Interviewer: The target is the anti-adapter protein IraM, from the Tenebrionibacter/Tenebrionicola group: MIWLVHSTLVCPYTGTAFSSIQSLKNLRLVIWYNPNPLLRSGDIMHSCKNGFVINREYHPFSVYKINPYSKEWWQVLQSKLACPCNSDPNKESCTFSGKCYCSVCPYGLRKSPVH

The starting binder is this nanobody: QVQLVESGGGLVQAGDSLRLSCAASGLTSSIVAMGWFRQAPGREREFVASIFVSGGTAYGTDSVKGRFAISRDNAKNTMYLQMNSLKPEDTAVYYCAAHVLLGGNAIQRYWGQGTQVTVSS

Here is the predicted structure of the unmutated complex.
């Protein structure tokens, strides 16, 4: 099945991510998954049994949960998931002030030194 | 293979409108989606809008959704981006993208060379 990735939110508290996705028939879902790799806004992917294909590359991934999209729920996630790159993926350095449980930053940044 | 040629960029004033075009040629019958991305200097390429060949559309942000409209002429294999109420923040190189379904469920993304949009003041 072919999906457009609409938006993505990294959860620094668990090292996981949420992405809102849209099918060819305007079905909208939210997936909670291991961001290895992170799905990015504008990606077109072909979903398979155990992963997905983007740009001819197969990526195995673990999806923990799938829910219908809700604008209200997505806005709650945006407000709760405080990774600074969620609102600005072009940040040059990580400004997250707490412990980030991502072993590798899904946005590809090194953490800034504290202060 | 698919070739993409963008046109319609230029220098405009804040508040102006522009219409970008992207003509697709080559093996176009396997295109499943087309879209626009933009890249300002020193920033990563950013999703602007996408259209499935089935007609479904998506926009990257609410600000873009309220001002930009994506459309496609299937007969001409040409995609358009109508950009209204342009702001200096919209200044970027705008890239056309096409997503082609290959055998074995593979999807290949093709890029155009880009067209510059500059919004002054």
């Amino acid at each position: 099945m072919i999906w457009l990735v609409h938006s993505t939110l990294v959860c620094p508290y668990t090292g996981t991510a949420f992405s809102s996705i849209q099918s060819l028939k305007n079905l909208r879902l939210v997936i909670w998954y291991n961001p290895n790799p992170l799905l990015r806004s504008g990606d077109i992917m072909h979903s398979c049994k155990n992963g997905f294909v983007i740009n001819r590359e197969y990526h195995p991934f673990s999806v923990y949960k799938i829910n219908p999209y809700s604008k209200e729920w997505w806005q709650v996630l945006q407000s709760k998931l405080a990774c600074p790159c969620n609102s600005d993926p072009n940040k040059e350095s990580c400004t997250f002030s707490g412990k980030c449980y991502c072993s590798v930053c899904p946005y590809g940044l090194r953490k800034s030194p504290v202060h | 293979q698919v070739q993409l040629v963008e046109s319609g960029g230029g220098l405009v004033q804040a508040g102006d409108s522009l219409r970008l075009s992207c003509a697709a040629s080559g093996l176009t019958s396997s295109i499943v989606a087309m879209g626009w991305f933009r890249q300002a200097p020193g920033r990563e390429r950013e999703f602007v809008a996408s259209i499935f060949v089935s007609g479904g559309t998506a926009y990257g942000t609410d600000s873009v959704k309220g001002r930009f409209a994506i459309s496609r002429d299937n007969a001409k294999n040409t995609m358009y981006l109508q950009m209204n109420s342009l702001k200096p923040e919209d200044t970027a190189v705008y890239y056309c993208a096409a997503h082609v379904l290959l055998g074995g469920n593979a999807i290949q993304r093709y890029w155009g060379q880009g067209t510059q949009v500059t919004v002054s003041s």

How does it sit?

Designer: Its CDR2 lays Phe52 against the target's Leu4, Ser23, Leu24 and Ile44. In CDR3, Ile107 makes backbone hydrogen bonds with target Asn55 and Arg56, while Arg109 forms a salt bridge with target Asp43. CDR1 and the framework also make contact. Numbering is sequential along each chain, not by an antibody scheme. All structures and outcomes here are computed rather than measured.

Interviewer: How do tyrosine in place of the binder's Ala58 and serine in place of its Arg109 affect recognition?

Designer: Predicted recognition suffers greatly. Ala58 originally rests on target Leu4, and Arg109 bonds to target Asp43 and Asn55. This variant cannot be placed reliably, so contacts cannot explain the result, and neither swap can be singled out.

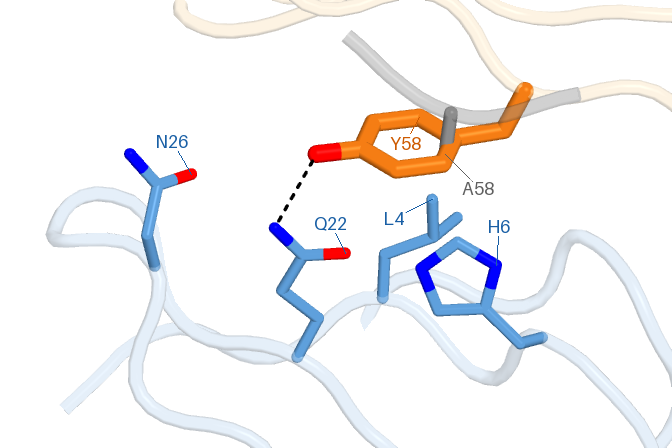
Tyrosine (orange) in place of Ala58 (gray), with target Leu4, His6, Gln22 and Asn26 (blue). Throughout, dashed lines are the polar contacts of just the one model drawn; some don't hold up in repeat predictions, and the text doesn't count them.

Interviewer: Do asparagine in place of Phe52 and tryptophan in place of Tyr59 make a weaker binder?

Designer: Yes, weaker in the prediction. Asn52 keeps target Leu24 and hydrogen-bonds to Asn26, but gives up Leu4, Ser23 and Ile44. Position 59 only grazes target His6 either way. Lost aromatic packing is a plausible cause, though the swaps come together.

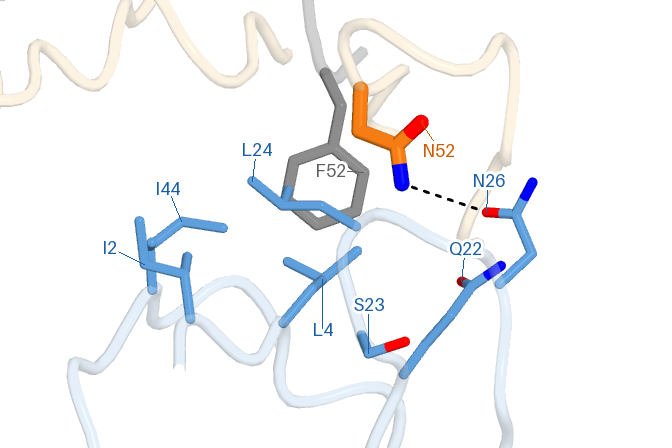
Asparagine in place of Phe52, with target Leu4, Leu24, Asn26 and Ile44.

Interviewer: Does the variant with arginine in place of Phe52 and isoleucine in place of Asn105 bind less well?

Designer: Yes, it is predicted to bind less well. Arg52 keeps both target leucines and bonds to the Gln22 backbone, but loses Ser23 and Ile44. Ile105 stays against target His46, adding a backbone hydrogen bond. A charge at 52 may suit that greasy patch poorly, but either swap could contribute.

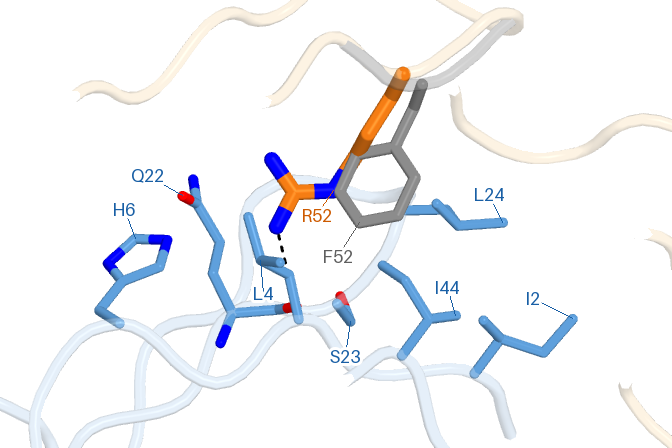
Arginine in place of Phe52, with target Leu4, Gln22, Leu24 and Ile44.

Interviewer: Is glycine in place of Thr57 likely to be harmful?

Designer: No, it is predicted to be beneficial. The backbone hydrogen bond to target Gln22 passes from position 57 to Gly56, and Tyr59 settles against target Leu4 and His6, although some other contacts go. Glycine's flexibility may let CDR2 rearrange. This variant becomes the parent, the design that receives new swaps and sets the comparison.

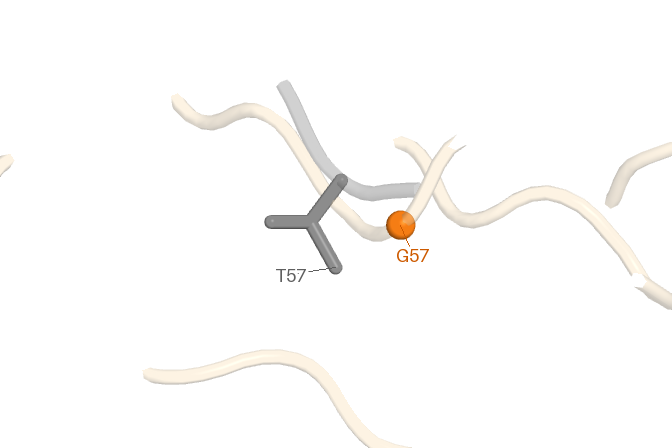
Glycine in place of Thr57, with the old binder laid onto the new pose.

Interviewer: Weaker or stronger: serine in place of Gly56?

Designer: Neither, as modelled. Gly56's backbone bonds to target Gln22 and Leu24 disappear, but Phe52 gains target Gln22 and Tyr59 bonds to target Ser7, perhaps compensating. The parent stays.

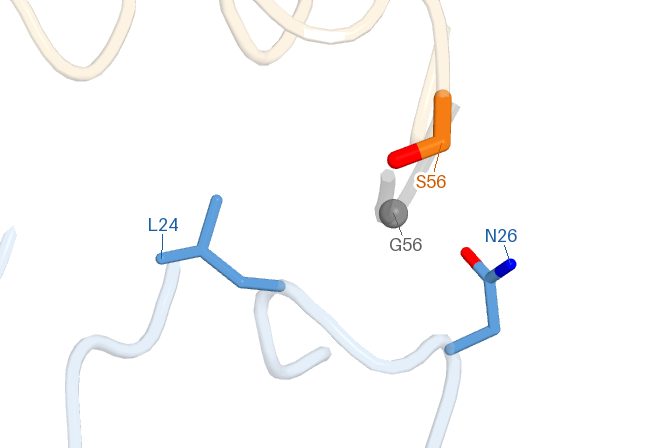
Serine in place of Gly56, with target Leu24 and Asn26 and the old binder laid onto the new pose.

Interviewer: Is arginine in place of Gly55 a help, a hindrance or neither?

Designer: Neither, by the prediction. Glycine only brushes target Leu24, and arginine finds no lasting partner, so its charge seems to go unused. The swap is dropped.

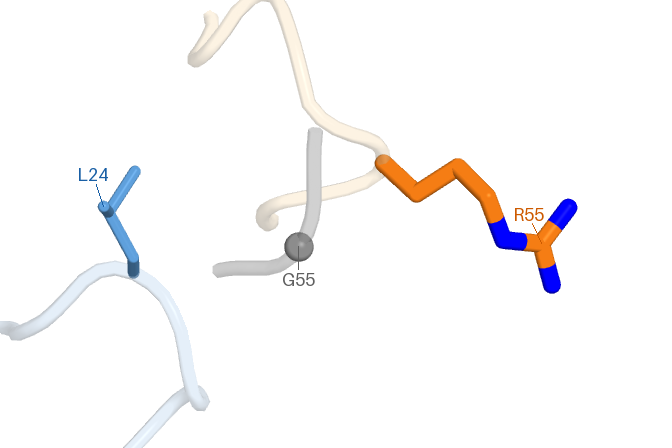
Arginine in place of Gly55, with target Leu24.

Interviewer: What happens to recognition with glutamate in place of Ser54 and glycine in place of Asn105?

Designer: Predicted recognition improves. Position 54 hardly meets target Leu24 either way. Position 105 trades packing on target His46 and Cys48 for a backbone hydrogen bond to His46. Leu101 also reaches that histidine, and Phe52 adds target Trp3 and Gln22, though Gly56 loses its bond to the latter. Glycine may let CDR3 sit closer, but the credit cannot be divided. Both swaps join the parent.

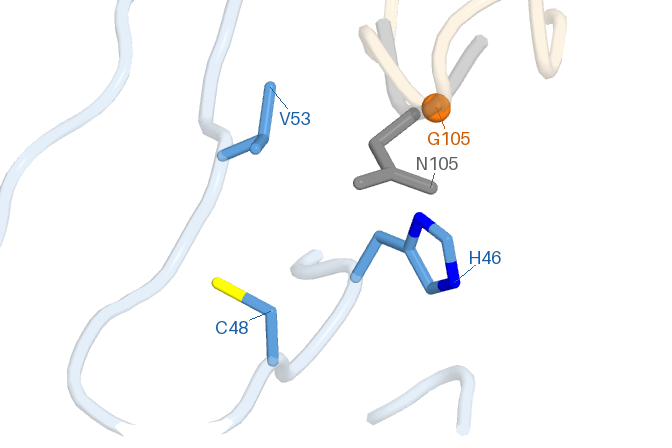
Glycine in place of Asn105, with target His46, Cys48 and Val53.

Interviewer: Does the variant with proline in place of Ile107 bind less well than this parent?

Designer: Yes, less well, as computed. Proline still lies against target Ile44 and His46, but the backbone bonds with Asn55 and Arg56 vanish. Proline has no amide hydrogen and constrains the backbone, which probably disrupts that pairing.

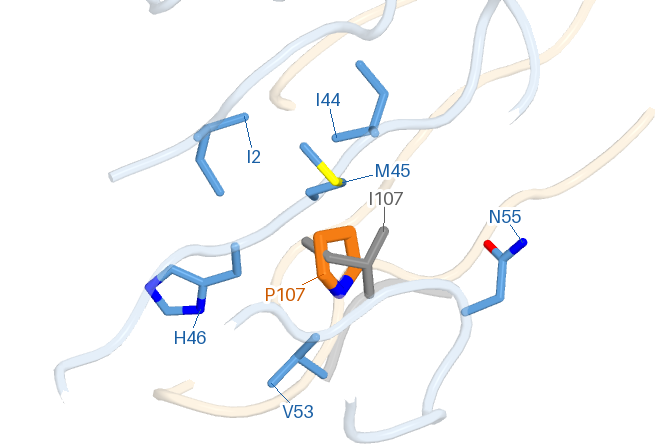
Proline in place of Ile107, with target Ile44, His46 and Asn55.

Interviewer: Would histidine in place of Ala58 harm binding?

Designer: No, it is expected to be neutral. Both residues merely skim target Gln22, suggesting this position now lies at the interface's edge. The parent keeps alanine.

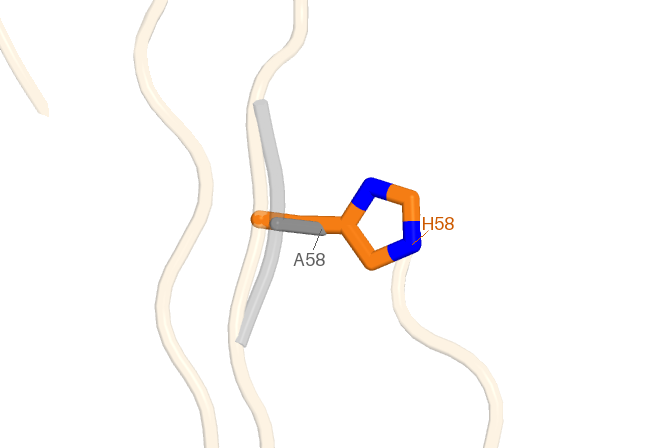
Histidine in place of Ala58.

Interviewer: Weaker or stronger: leucine in place of Ala33?

Designer: Much weaker, in the prediction. Both contact target Ile44, but with leucine, Ser50, Phe52 and Leu101 lose target Leu4, Trp3 and His46 respectively. The extra bulk probably props the surfaces apart.

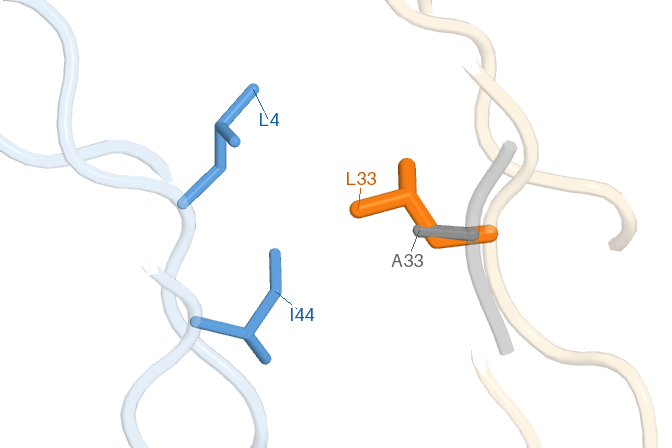
Leucine in place of Ala33, with target Leu4 and Ile44.

Interviewer: What is your verdict on valine in place of Tyr59?

Designer: A predicted hindrance. Valine touches target Leu4 and Gln22 as well as tyrosine's partner, His6. Yet Ser50 loses target Leu4, and Phe52 loses target Trp3 and Gln22. The local gains apparently come at the neighbours' expense.

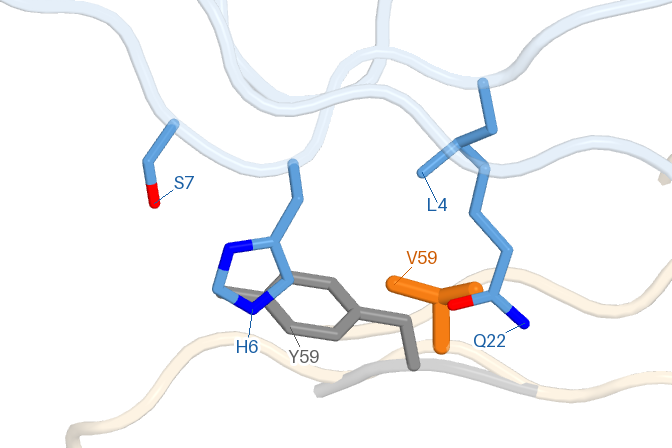
Valine in place of Tyr59, with target Leu4, His6 and Gln22.

Interviewer: How does recognition fare with glutamate in place of Ser50 and leucine in place of Arg109?

Designer: Modelled recognition suffers badly. Glu50 meets target Ile44 as well as serine's partner, Leu4. Arg109 only grazes target Asp43 and Asn55 in this parent, and leucine holds no stable contact. The binder shifts, losing the salt bridge from its Arg43 to target Asp88. Burying a charge among hydrophobic residues may be costly, though neither swap is isolated.

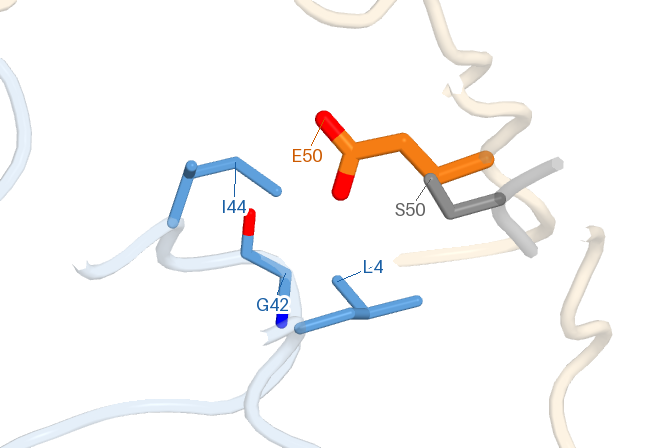
Glutamate in place of Ser50, with target Leu4, Gly42 and Ile44.

Interviewer: Does serine in place of Ala58 weaken the binder?

Designer: No, it is predicted to be equivalent. Like alanine, serine scarcely reaches target Gln22, so its hydroxyl seems to add nothing. The parent is unchanged.

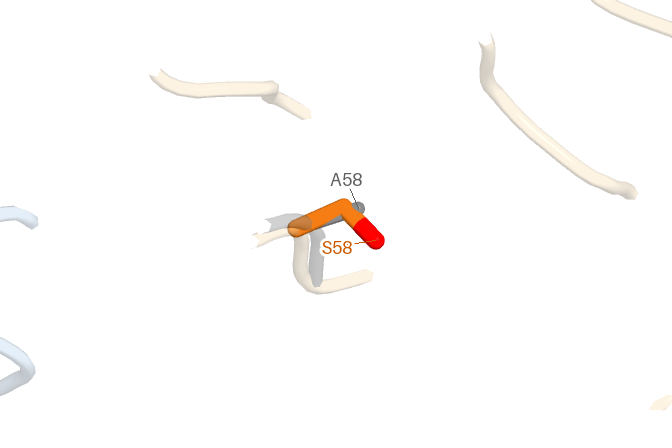
Serine in place of Ala58.

Interviewer: With arginine in place of Leu101 and aspartate in place of Leu102, does the variant bind less well?

Designer: Yes, less well, as modelled. Position 102 exchanges packing on target Arg56 for a salt bridge with it, while Arg101 and Ile107 both leave target His46 for Ile2. The new charge pair apparently cannot repay the lost packing, though each swap's share is unknown.

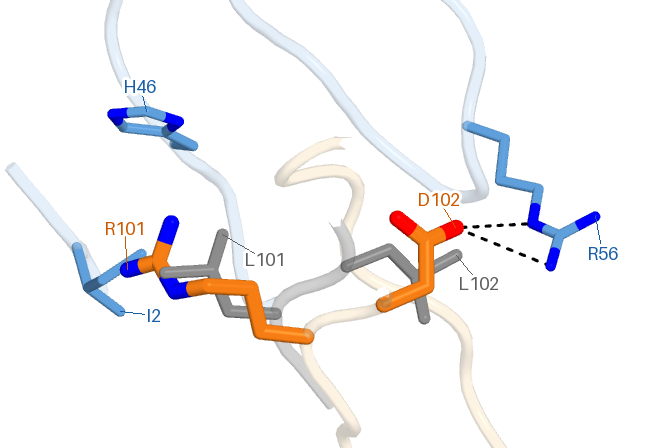
Arginine in place of Leu101 and aspartate in place of Leu102, with target Ile2, His46 and Arg56.

Interviewer: Is arginine in place of His99 likely to be harmful?

Designer: Yes, the predicted harm is large. Arginine keeps target Ile44 and adds a bond to the Gly42 backbone, but Phe52 loses target Trp3 and Gln22, and Leu101 loses target His46. A long, charged side chain here may unsettle both loops.

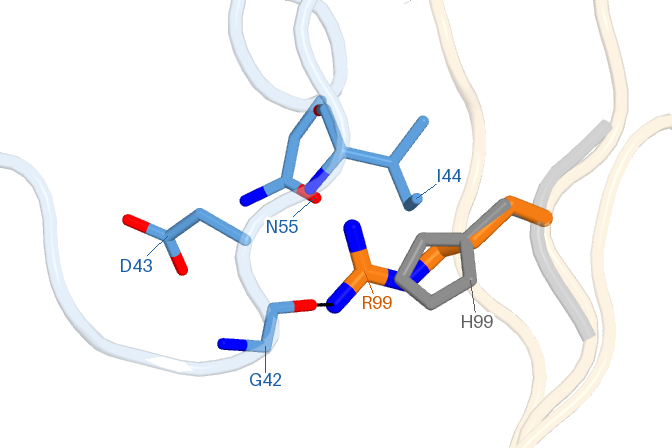
Arginine in place of His99, with target Gly42, Asp43 and Ile44.

Interviewer: Weaker or stronger: tyrosine in place of Leu101?

Designer: Weaker, by the prediction. Leucine nestles against target His46, whereas tyrosine hardly touches it, and Gly105 loses its bond to that histidine. The larger, rigid ring seems to fit less well.

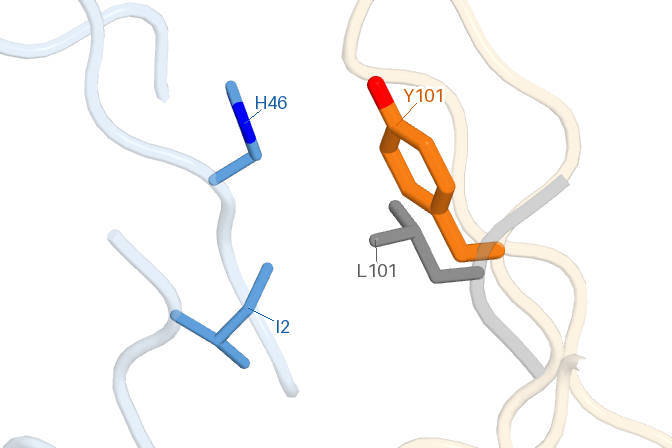
Tyrosine in place of Leu101, with target Ile2 and His46.

Interviewer: Help, hindrance or neither: glycine in place of Ala106?

Designer: Neither, really, as computed. Alanine leans on target Arg56, while glycine only brushes it and Val53, so the methyl group appears dispensable. The parent stands.

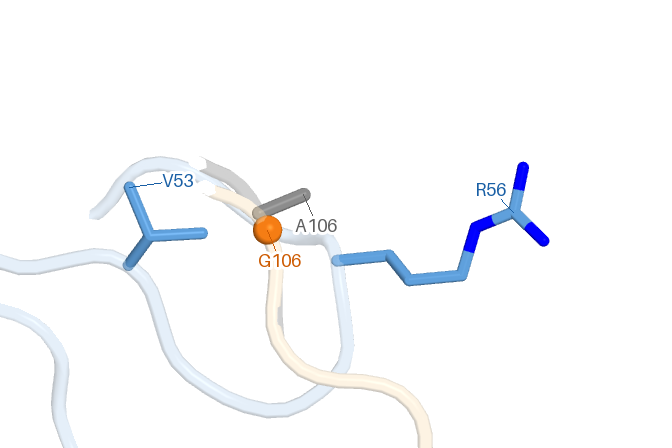
Glycine in place of Ala106, with target Val53 and Arg56.

Interviewer: Which design comes out best overall?

Designer: This one: QVQLVESGGGLVQAGDSLRLSCAASGLTSSIVAMGWFRQAPGREREFVASIFVEGGGAYGTDSVKGRFAISRDNAKNTMYLQMNSLKPEDTAVYYCAAHVLLGGGAIQRYWGQGTQVTVSS

It carries glutamate in place of Ser54 and glycine in place of both Thr57 and Asn105. It is predicted to bind far better than the start, with moderate confidence in the modelled interface.

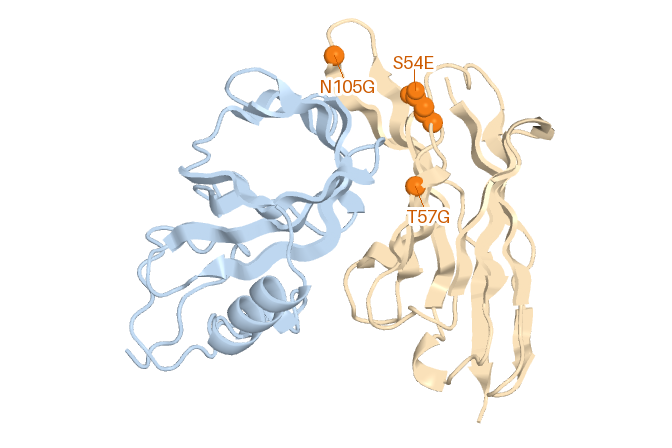
The final complex, with the target pale blue, the binder pale orange and side chains that differ from the start as orange spheres.

Interviewer: What does this target want from a binder?

Designer: The predictions favor hydrophobic packing supported by backbone hydrogen bonds. In CDR2, that means aromatic Phe52 across the target's Leu4 and Leu24 patch, and Tyr59 against target His6. In CDR3, it means aliphatic Leu101 and Ile107 on target His46, Leu102 on target Arg56, and a backbone at 107 able to pair with target Asn55 and Arg56. They also favor glycine at binder position 57, and at 105 together with Glu54.

Facing target Leu4 and Ile44, the predictions prefer the binder's small Ala33 and Ser50, along with His99. Binder positions 55, 56, 58 and 106 tolerate the single swaps tried. The things to avoid are bulk at 33, arginine at 99, tyrosine at 101, proline at 107 and probably charge at 50 or 52. A new hydrogen bond or salt bridge is no sign of improvement when the packing around it is lost.